User: The target is a DUF5335 family protein from an unclassified Colwellia, possibly just one domain of it.

Target sequence: MTKYEIEPFNWQYLLNQLSIELENKTIHVEIIGESIGDLFKARDMTLIELIYDNKKDTVKIVCDHLVHLIKSPLTISFQQDQGVMNAIEILDDNVKKNVVKFKDPFLVPRP

Starting nanobody, numbered sequentially along the chain: QVQLVESGGGLVQPGRSLRLSCAASGYTLSEYSVAWYRQAPGKQRELVASIYRNGRTNYADSVKGRFTISRDNGKNTVYLQMNSLKPEDTAVYYCNVFPAFYWGQGTQVTVSS

Folding the sequences together gives this model.
């Protein structure tokens, strides 16, 4: 498993495109503390909207039973395993990992 | 090796048209969402148009109605048809595939009388 960190100027384009690809698909959301482990899990959610709003410097995750806002994210990364992307990770300003996992992974072009 | 090559830029008069090409070797573009970006001197790189794996398209407001993104899977190529070009469209144009964000050399488009 390899993490690929996304340059901040690409955050809006990555998340907004991912939102369209995953619209109405099943995802899992986890929030993981630096020292404490799992703080929150929501499984089998239906994704409605995933956005980086560059004017507000905020990630918004809207699901059928969850609305989650992440202000001032520090990094945004995706997780890759054998050429497929199956999760994104958003590190917030309290150093919590906000992980969005999805069932149908995306092929990642190899260099 | 995987390569994305932009082509089709040039110098044209306002109101004219150009068609840009984004061609790939080493992988099949129809498996990916593809986007065109542009960067004018002294400005940030901005999204121009996207074509998603499901065929849906998205355009920046400044180009809606003038530009069309399309793909030809038989040629493994994504196109950007640019009509009614304006001096404000002058930039280096880049294509990229989601989610890898490779940036090549791009293709220069200059709209000038």
């Amino acid at each position: 498993m390899t993490k690929y960190e996304i340059e901040p100027f690409n955050w809006q384009y990555l998340l907004n495109q991912l939102s369209i690809e995953l619209e109405n698909k099943t995802i899992h959301v986890e929030i993981i503390g630096e020292s404490i482990g799992d703080l929150f899990k929501a499984r089998d959610m239906t994704l409605i909207e995933l956005i980086y709003d560059n004017k507000k410097d905020t990630v918004k995750i809207v699901c059928d039973h969850l609305v989650h806002l992440i202000k001032s994210p520090l990094t945004i990364s995706f997780q890759q395993d054998q050429g497929v992307m199956n999760a994104i990770e958003i590190l917030d300003d309290n150093v919590k990992k906000n992980v969005v996992k999805f069932k149908d992974p995306f092929l990642v072009p190899r260099p | 090796q995987v390569q994305l090559v932009e082509s089709g830029g040039g110098l044209v008069q306002p109101g004219r048209s150009l068609r840009l090409s984004c061609a790939a070797s080493g992988y099949t573009l129809s498996e990916y969402s593809v986007a065109w970006y542009r960067q004018a001197p002294g400005k940030q790189r901005e999204l121009v148009a996207s074509i998603y794996r499901n065929g849906r398209t998205n355009y920046a407001d400044s180009v809606k109605g003038r530009f069309t993104i399309s793909r030809d899977n038989g040629k493994n190529t994504v196109y950007l048809q640019m009509n009614s070009l304006k001096p404000e469209d002058t930039a280096v144009y880049y294509c990229n595939v989601f989610p890898a964000f490779y940036w090549g050399q791009g293709t220069q488009v200059t709209v000038s009388s």

Advisor: All the structures and outcomes here are computed predictions, and none has been checked by experiment.

User: What happens with Phe101Asn and Tyr102Lys together in the nanobody's CDR3?

Advisor: Phe101 rests against the target's Asn10 and Leu14, and Tyr102 against its Pro111. The variant is expected to be a weaker binder than the start, which remains the working design. No reliable pose emerges. Trading two rings for polar side chains may cost hydrophobic packing, but neither change can be blamed individually.

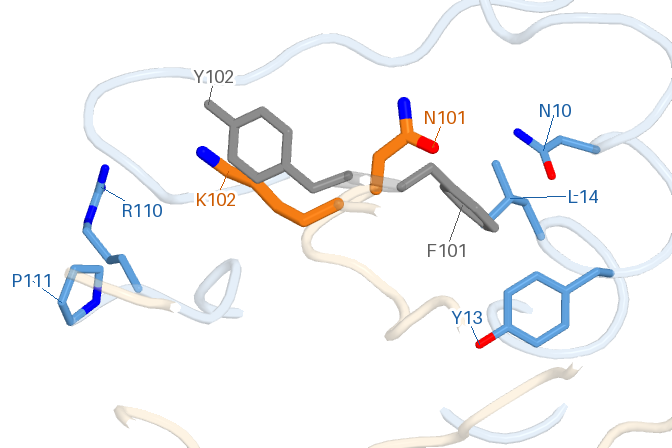
Phe101Asn and Tyr102Lys near the target's Asn10, Leu14 and Pro111, with old side chains gray, new ones orange and target residues blue. Each close-up shows one of several predicted models, with close polar atoms joined by dashes; the text goes by what most predictions agree on, which may be fewer bonds.

User: What about Val97Ile, also in CDR3?

Advisor: Val97 lies against the target's Pro109. Expected binding is about the same, so valine stays. Isoleucine keeps that contact, and the binder's Tyr27 gains a hydrogen bond to the target's Arg110 backbone. Either branched side chain seems adequate here.

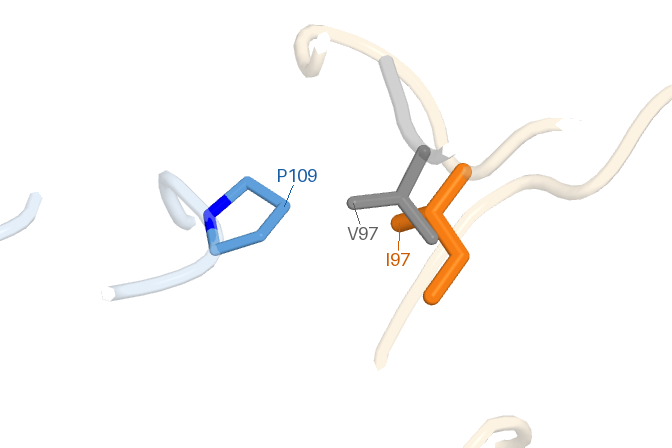
Val97Ile beside the target's Pro109.

User: How does Arg53Trp in CDR2 fare?

Advisor: Arg53 forms a salt bridge with the target's Glu21 and leans on its Phe106. With tryptophan, the nanobody is expected to be a weaker binder, and arginine is kept. The model finds no trustworthy pose, so lost charge pairing and awkward bulk are only possible explanations.

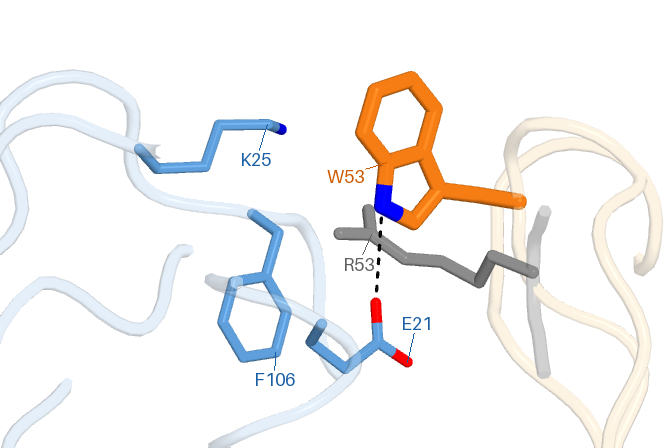
Arg53Trp with the target's Glu21, Lys25 and Phe106.

User: And Glu31Asp in CDR1?

Advisor: Glu31 touches the target's Leu107. This variant is expected to bind about as well as the working design and is not adopted. Aspartate still reaches Leu107, although the binder's Phe98 loses contact with the target's Phe106. The length of this acidic side chain appears to matter little.

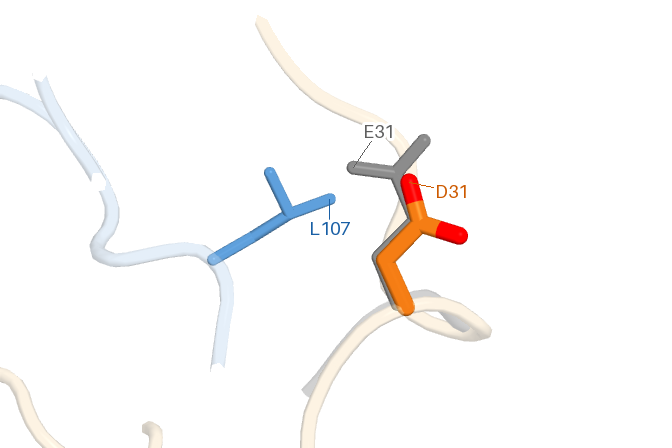
Glu31Asp next to the target's Leu107.

User: What does Ala100Pro do in CDR3?

Advisor: Ala100 sits against the target's Pro109. The proline variant is expected to be a stronger binder and becomes the working design. Pro100 meets the target's helical Leu14 instead, while the framework's Gln44 gains contact with the target's Phe9. Proline restricts the backbone, so it may hold the loop in a shape that suits this nonpolar patch.

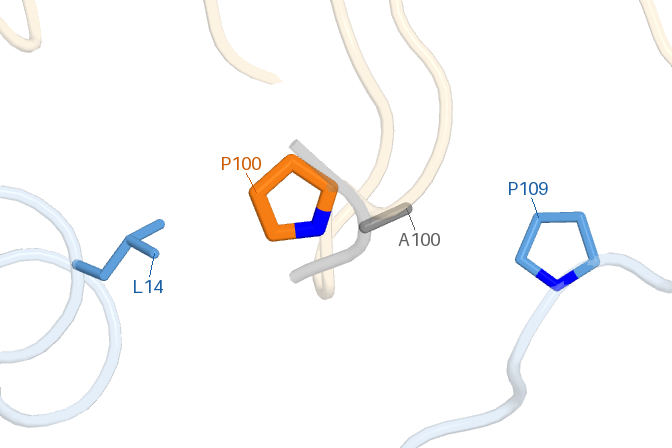
Ala100Pro with the target's Leu14 and Pro109.

User: What about Tyr52Leu in CDR2?

Advisor: In the working design, Tyr52 presses on the target's Ile20 and Glu21. Leucine gives what is expected to be a much stronger binder, and it is carried forward. Leu52 only grazes those residues. The binder's Trp103 gains packing on the target's Tyr13, while its Val2 and Pro99 lose the target's Pro109 and Val108, respectively. Removing the ring may let the nanobody settle more comfortably against the helix.

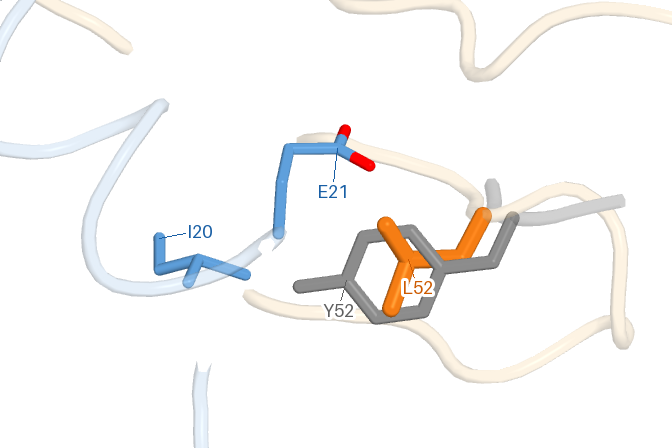
Tyr52Leu beside the target's Ile20 and Glu21.

User: How about Ser33Ala in CDR1?

Advisor: Ser33 donates a hydrogen bond to the target's Glu21. The result is expected to be a weaker binder, so serine stays. Alanine makes only faint contact with the target's Gln17 and Glu21, and the missing hydroxyl probably explains the loss.

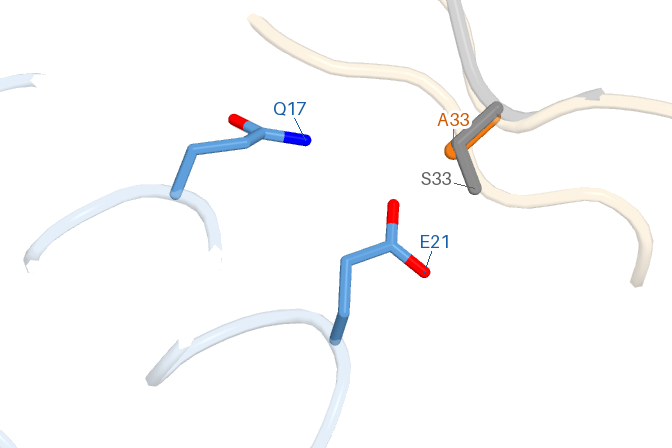
Ser33Ala near the target's Gln17 and Glu21.

User: What if position 52 takes a phenylalanine, Leu52Phe?

Advisor: Leu52 just brushes the target's Ile20 and Glu21. The phenylalanine variant is expected to be a weaker binder, and leucine is retained. The ring packs against the target's Gln17, Ile20 and Glu21, but contacts shift elsewhere: the binder's Arg45 and Trp103 leave the target's Tyr13 as Leu47 meets it, and Asn58 leaves the target's Ile20. Both aromatics trail leucine, suggesting that a ring here disturbs the wider fit.

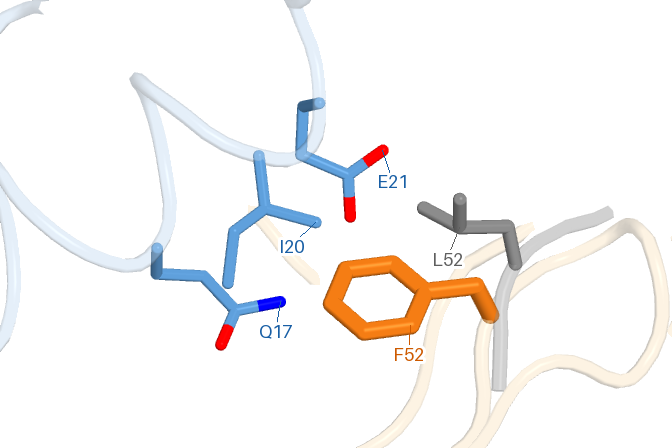
Leu52Phe with the target's Gln17, Ile20 and Glu21.

User: And Ser33Thr combined with Tyr102Gly?

Advisor: Ser33 hydrogen-bonds to the target's Glu21, and Tyr102 covers its Pro111. Together the changes are expected to make a weaker binder, so neither is kept. Threonine preserves the hydrogen bond and adds packing on Glu21. Glycine has no lasting target contact, though the binder's Phe101 picks up Pro111 and loses the target's Phe78. The missing tyrosine is a plausible cause, but the changes are not separated.

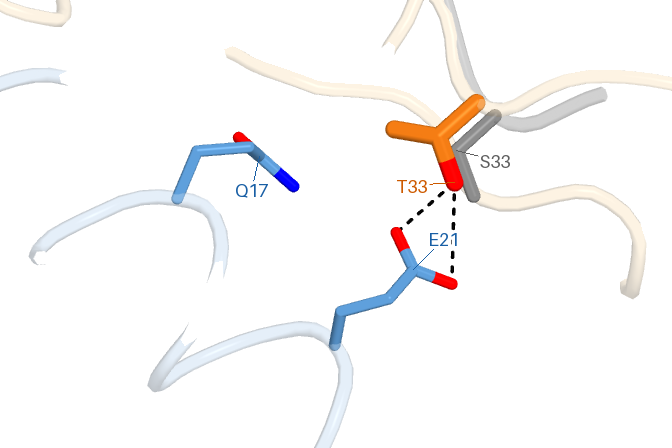
Ser33Thr beside the target's Gln17 and Glu21.

User: What comes of Ser50Thr in CDR2 with Phe101Ile in CDR3?

Advisor: Ser50 skims the target's Ile20, while Phe101 now lies against its Tyr4, Phe78 and Val108. This variant is expected to be a stronger binder and becomes the working design. Thr50 lightly touches the target's Gln17 and Glu21, Ile101 only grazes its Val108, and the binder's Tyr27 loses the target's Pro109. These contacts do not explain the gain, and neither change can take the credit alone.

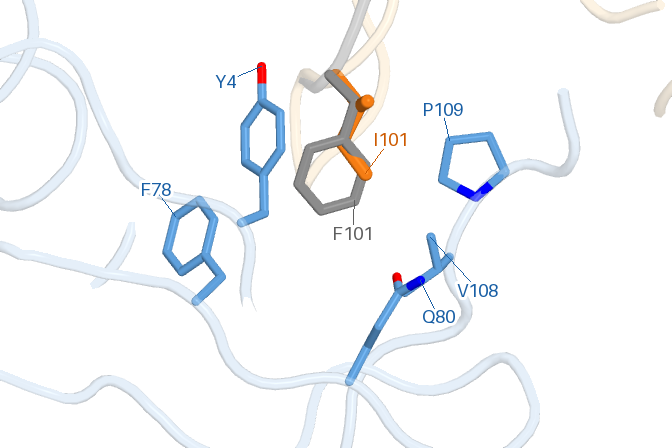
Phe101Ile with the target's Tyr4, Phe78 and Val108.

User: What about Phe98Ile in CDR3?

Advisor: Phe98 nestles among the target's Gln17, Leu18, Glu21, Met85 and Phe106. Isoleucine is expected to make a much weaker binder, so phenylalanine stays. Ile98 retains only Gln17, and gains elsewhere, including a salt bridge from the binder's Arg53 to the target's Glu21, do not compensate. A shorter, branched side chain probably cannot fill this largely hydrophobic pocket.

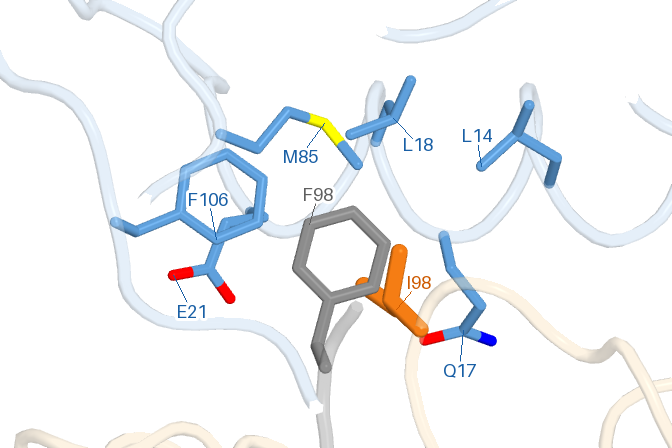
Phe98Ile among the target's Gln17, Leu18, Met85 and Phe106.

User: How does Tyr32Val in CDR1 do alongside Phe98Arg?

Advisor: Tyr32 rests on the target's Leu107 and Pro109, and Phe98 occupies the pocket just described. A much weaker binder is expected, and both changes are dropped. There is no dependable pose to inspect. Burying a charge near the target's Leu18 and Met85 could be costly, but shrinking Tyr32 may also contribute.

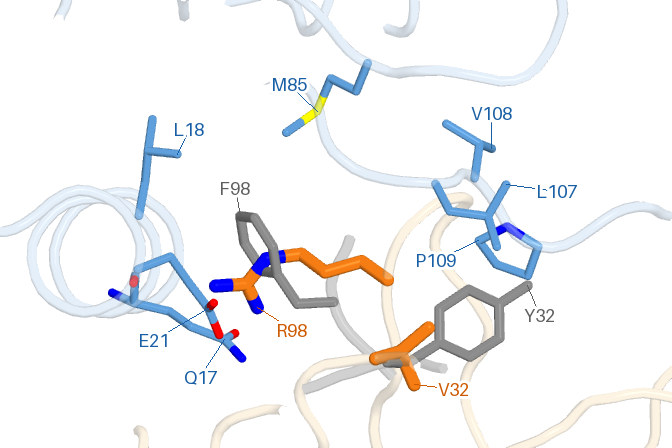
Tyr32Val and Phe98Arg, laid onto the earlier design's pose, near the target's Leu18, Met85, Leu107 and Pro109.

User: What does Ile101Pro do?

Advisor: Ile101 has only a glancing contact with the target's Val108. The variant is expected to be a weaker binder, leaving isoleucine in place. Pro101 packs on the target's Asn10 and Leu14, and the binder's Arg53 gains a hydrogen bond to the target's Pro105 backbone. However, the framework's Tyr37 and Gln44 lose the target's Gln17 and Phe9, respectively. Another proline in this loop may shift how the nanobody sits.

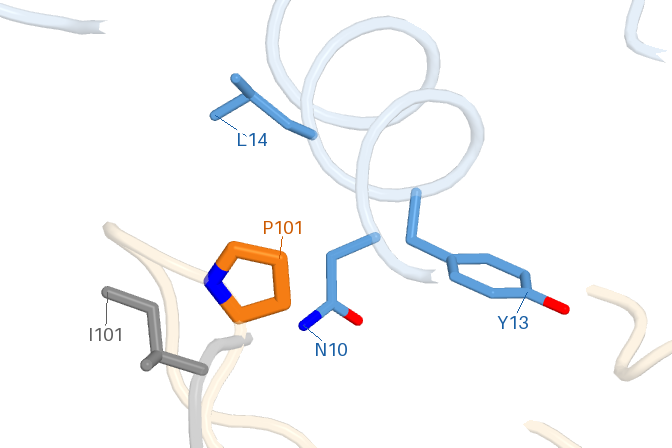
Ile101Pro, with the old binder laid onto the new pose, near the target's Asn10, Tyr13 and Leu14.

User: What about Ser33Ala again, on the current working design?

Advisor: Ser33 still hydrogen-bonds to the target's Glu21. This time the variant is expected to be a much weaker binder, and serine is kept. Alanine holds no consistent contact with the target. A loss in both backgrounds suggests that the hydroxyl is an important anchor.

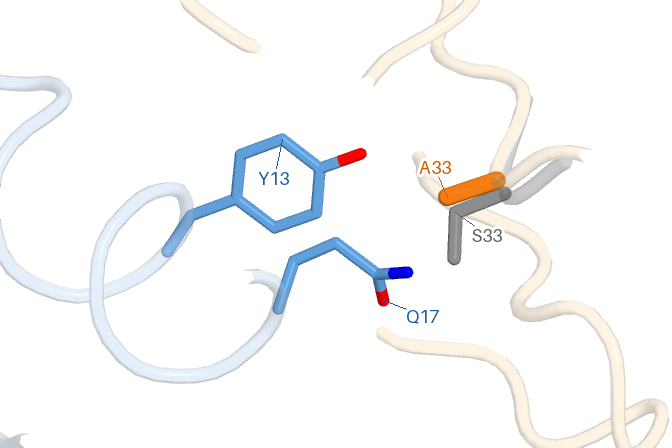
Ser33Ala, with the old binder laid onto the new pose, shown with the target's Tyr13 and Gln17.

User: And Pro100Leu?

Advisor: Pro100 sits on the target's Leu14. Leucine is expected to yield a weaker binder, so proline remains. Leu100 contacts the target's Tyr4, Val108 and Pro109 instead. Despite new hydrogen bonds elsewhere, the framework's Tyr37 and Gln44 again lose the target's Gln17 and Phe9. Proline outperforms both alanine and leucine, which suggests that loop shape matters more than side-chain size.

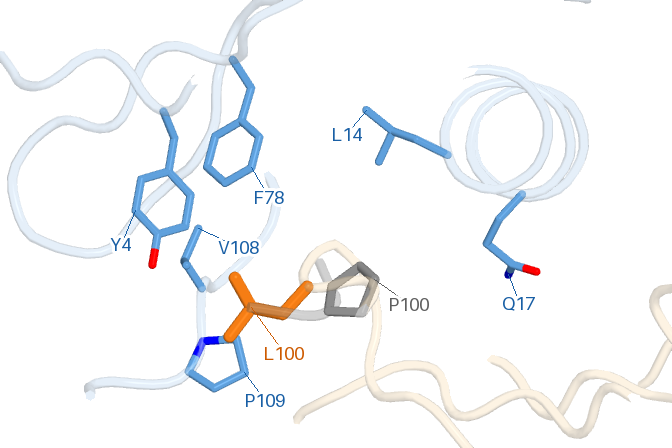
Pro100Leu with the target's Tyr4, Leu14, Val108 and Pro109.

User: What happens with Phe98Tyr?

Advisor: Phe98 contacts the target's Gln17, Leu18, Glu21, Met85 and Phe106. The tyrosine variant is expected to be a much weaker binder and is set aside. Tyr98 keeps most of that packing and hydrogen-bonds to the target's Leu14 backbone, but loses Met85. The pocket seems to need a ring of phenylalanine's size, and one hydrogen bond may not repay the burial of a hydroxyl.

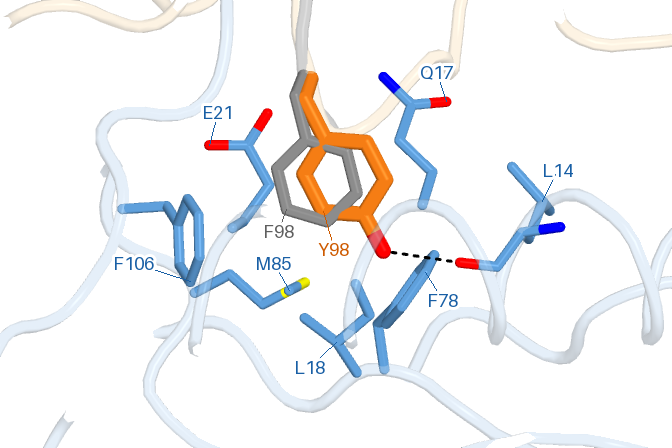
Phe98Tyr among the target's Leu14, Leu18, Met85 and Phe106.

User: Which design is best overall, and what does this target want from a binder?

Advisor: The best carries Ser50Thr, Tyr52Leu, Ala100Pro and Phe101Ile. It is expected to be a much stronger binder than the start, and its interface is predicted with confidence.

Final sequence: QVQLVESGGGLVQPGRSLRLSCAASGYTLSEYSVAWYRQAPGKQRELVATILRNGRTNYADSVKGRFTISRDNGKNTVYLQMNSLKPEDTAVYYCNVFPPIYWGQGTQVTVSS

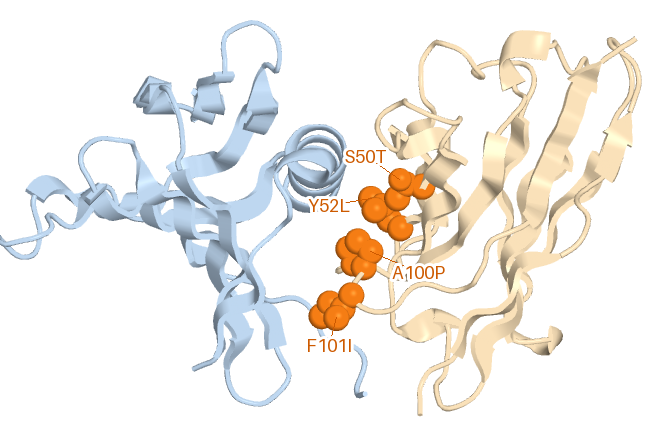
The whole final complex, with the target pale blue, the binder pale orange and the side chains that differ from the start as orange spheres.

The predictions favor two anchors on the binder: phenylalanine at 98, in the pocket lined by the target's Leu18, Met85 and Phe106, and a hydroxyl at 33 for the target's Glu21. They also favor proline at 100 against the target's Leu14, leucine at 52, and threonine at 50 paired with isoleucine at 101.

Around these, the binder's Tyr32, Val97, Pro99 and Tyr102 cover the target's loop from Leu107 to Pro111. The framework's Tyr37, Arg45, Leu47 and Trp103 lie along the helix bearing the target's Tyr13 and Gln17, and the binder's Arg56 pairs with the target's Glu23. Positions 31 and 97 tolerate the conservative changes tried.

The predictions argue against isoleucine, tyrosine or probably arginine at 98, alanine at 33, an aromatic ring at 52, tryptophan at 53, leucine at 100 and proline at 101. Replacing Tyr102 also looks risky, though it is only ever changed alongside another residue. Extra contacts at a single position are a poor guide here, and the overall fit appears to count for more.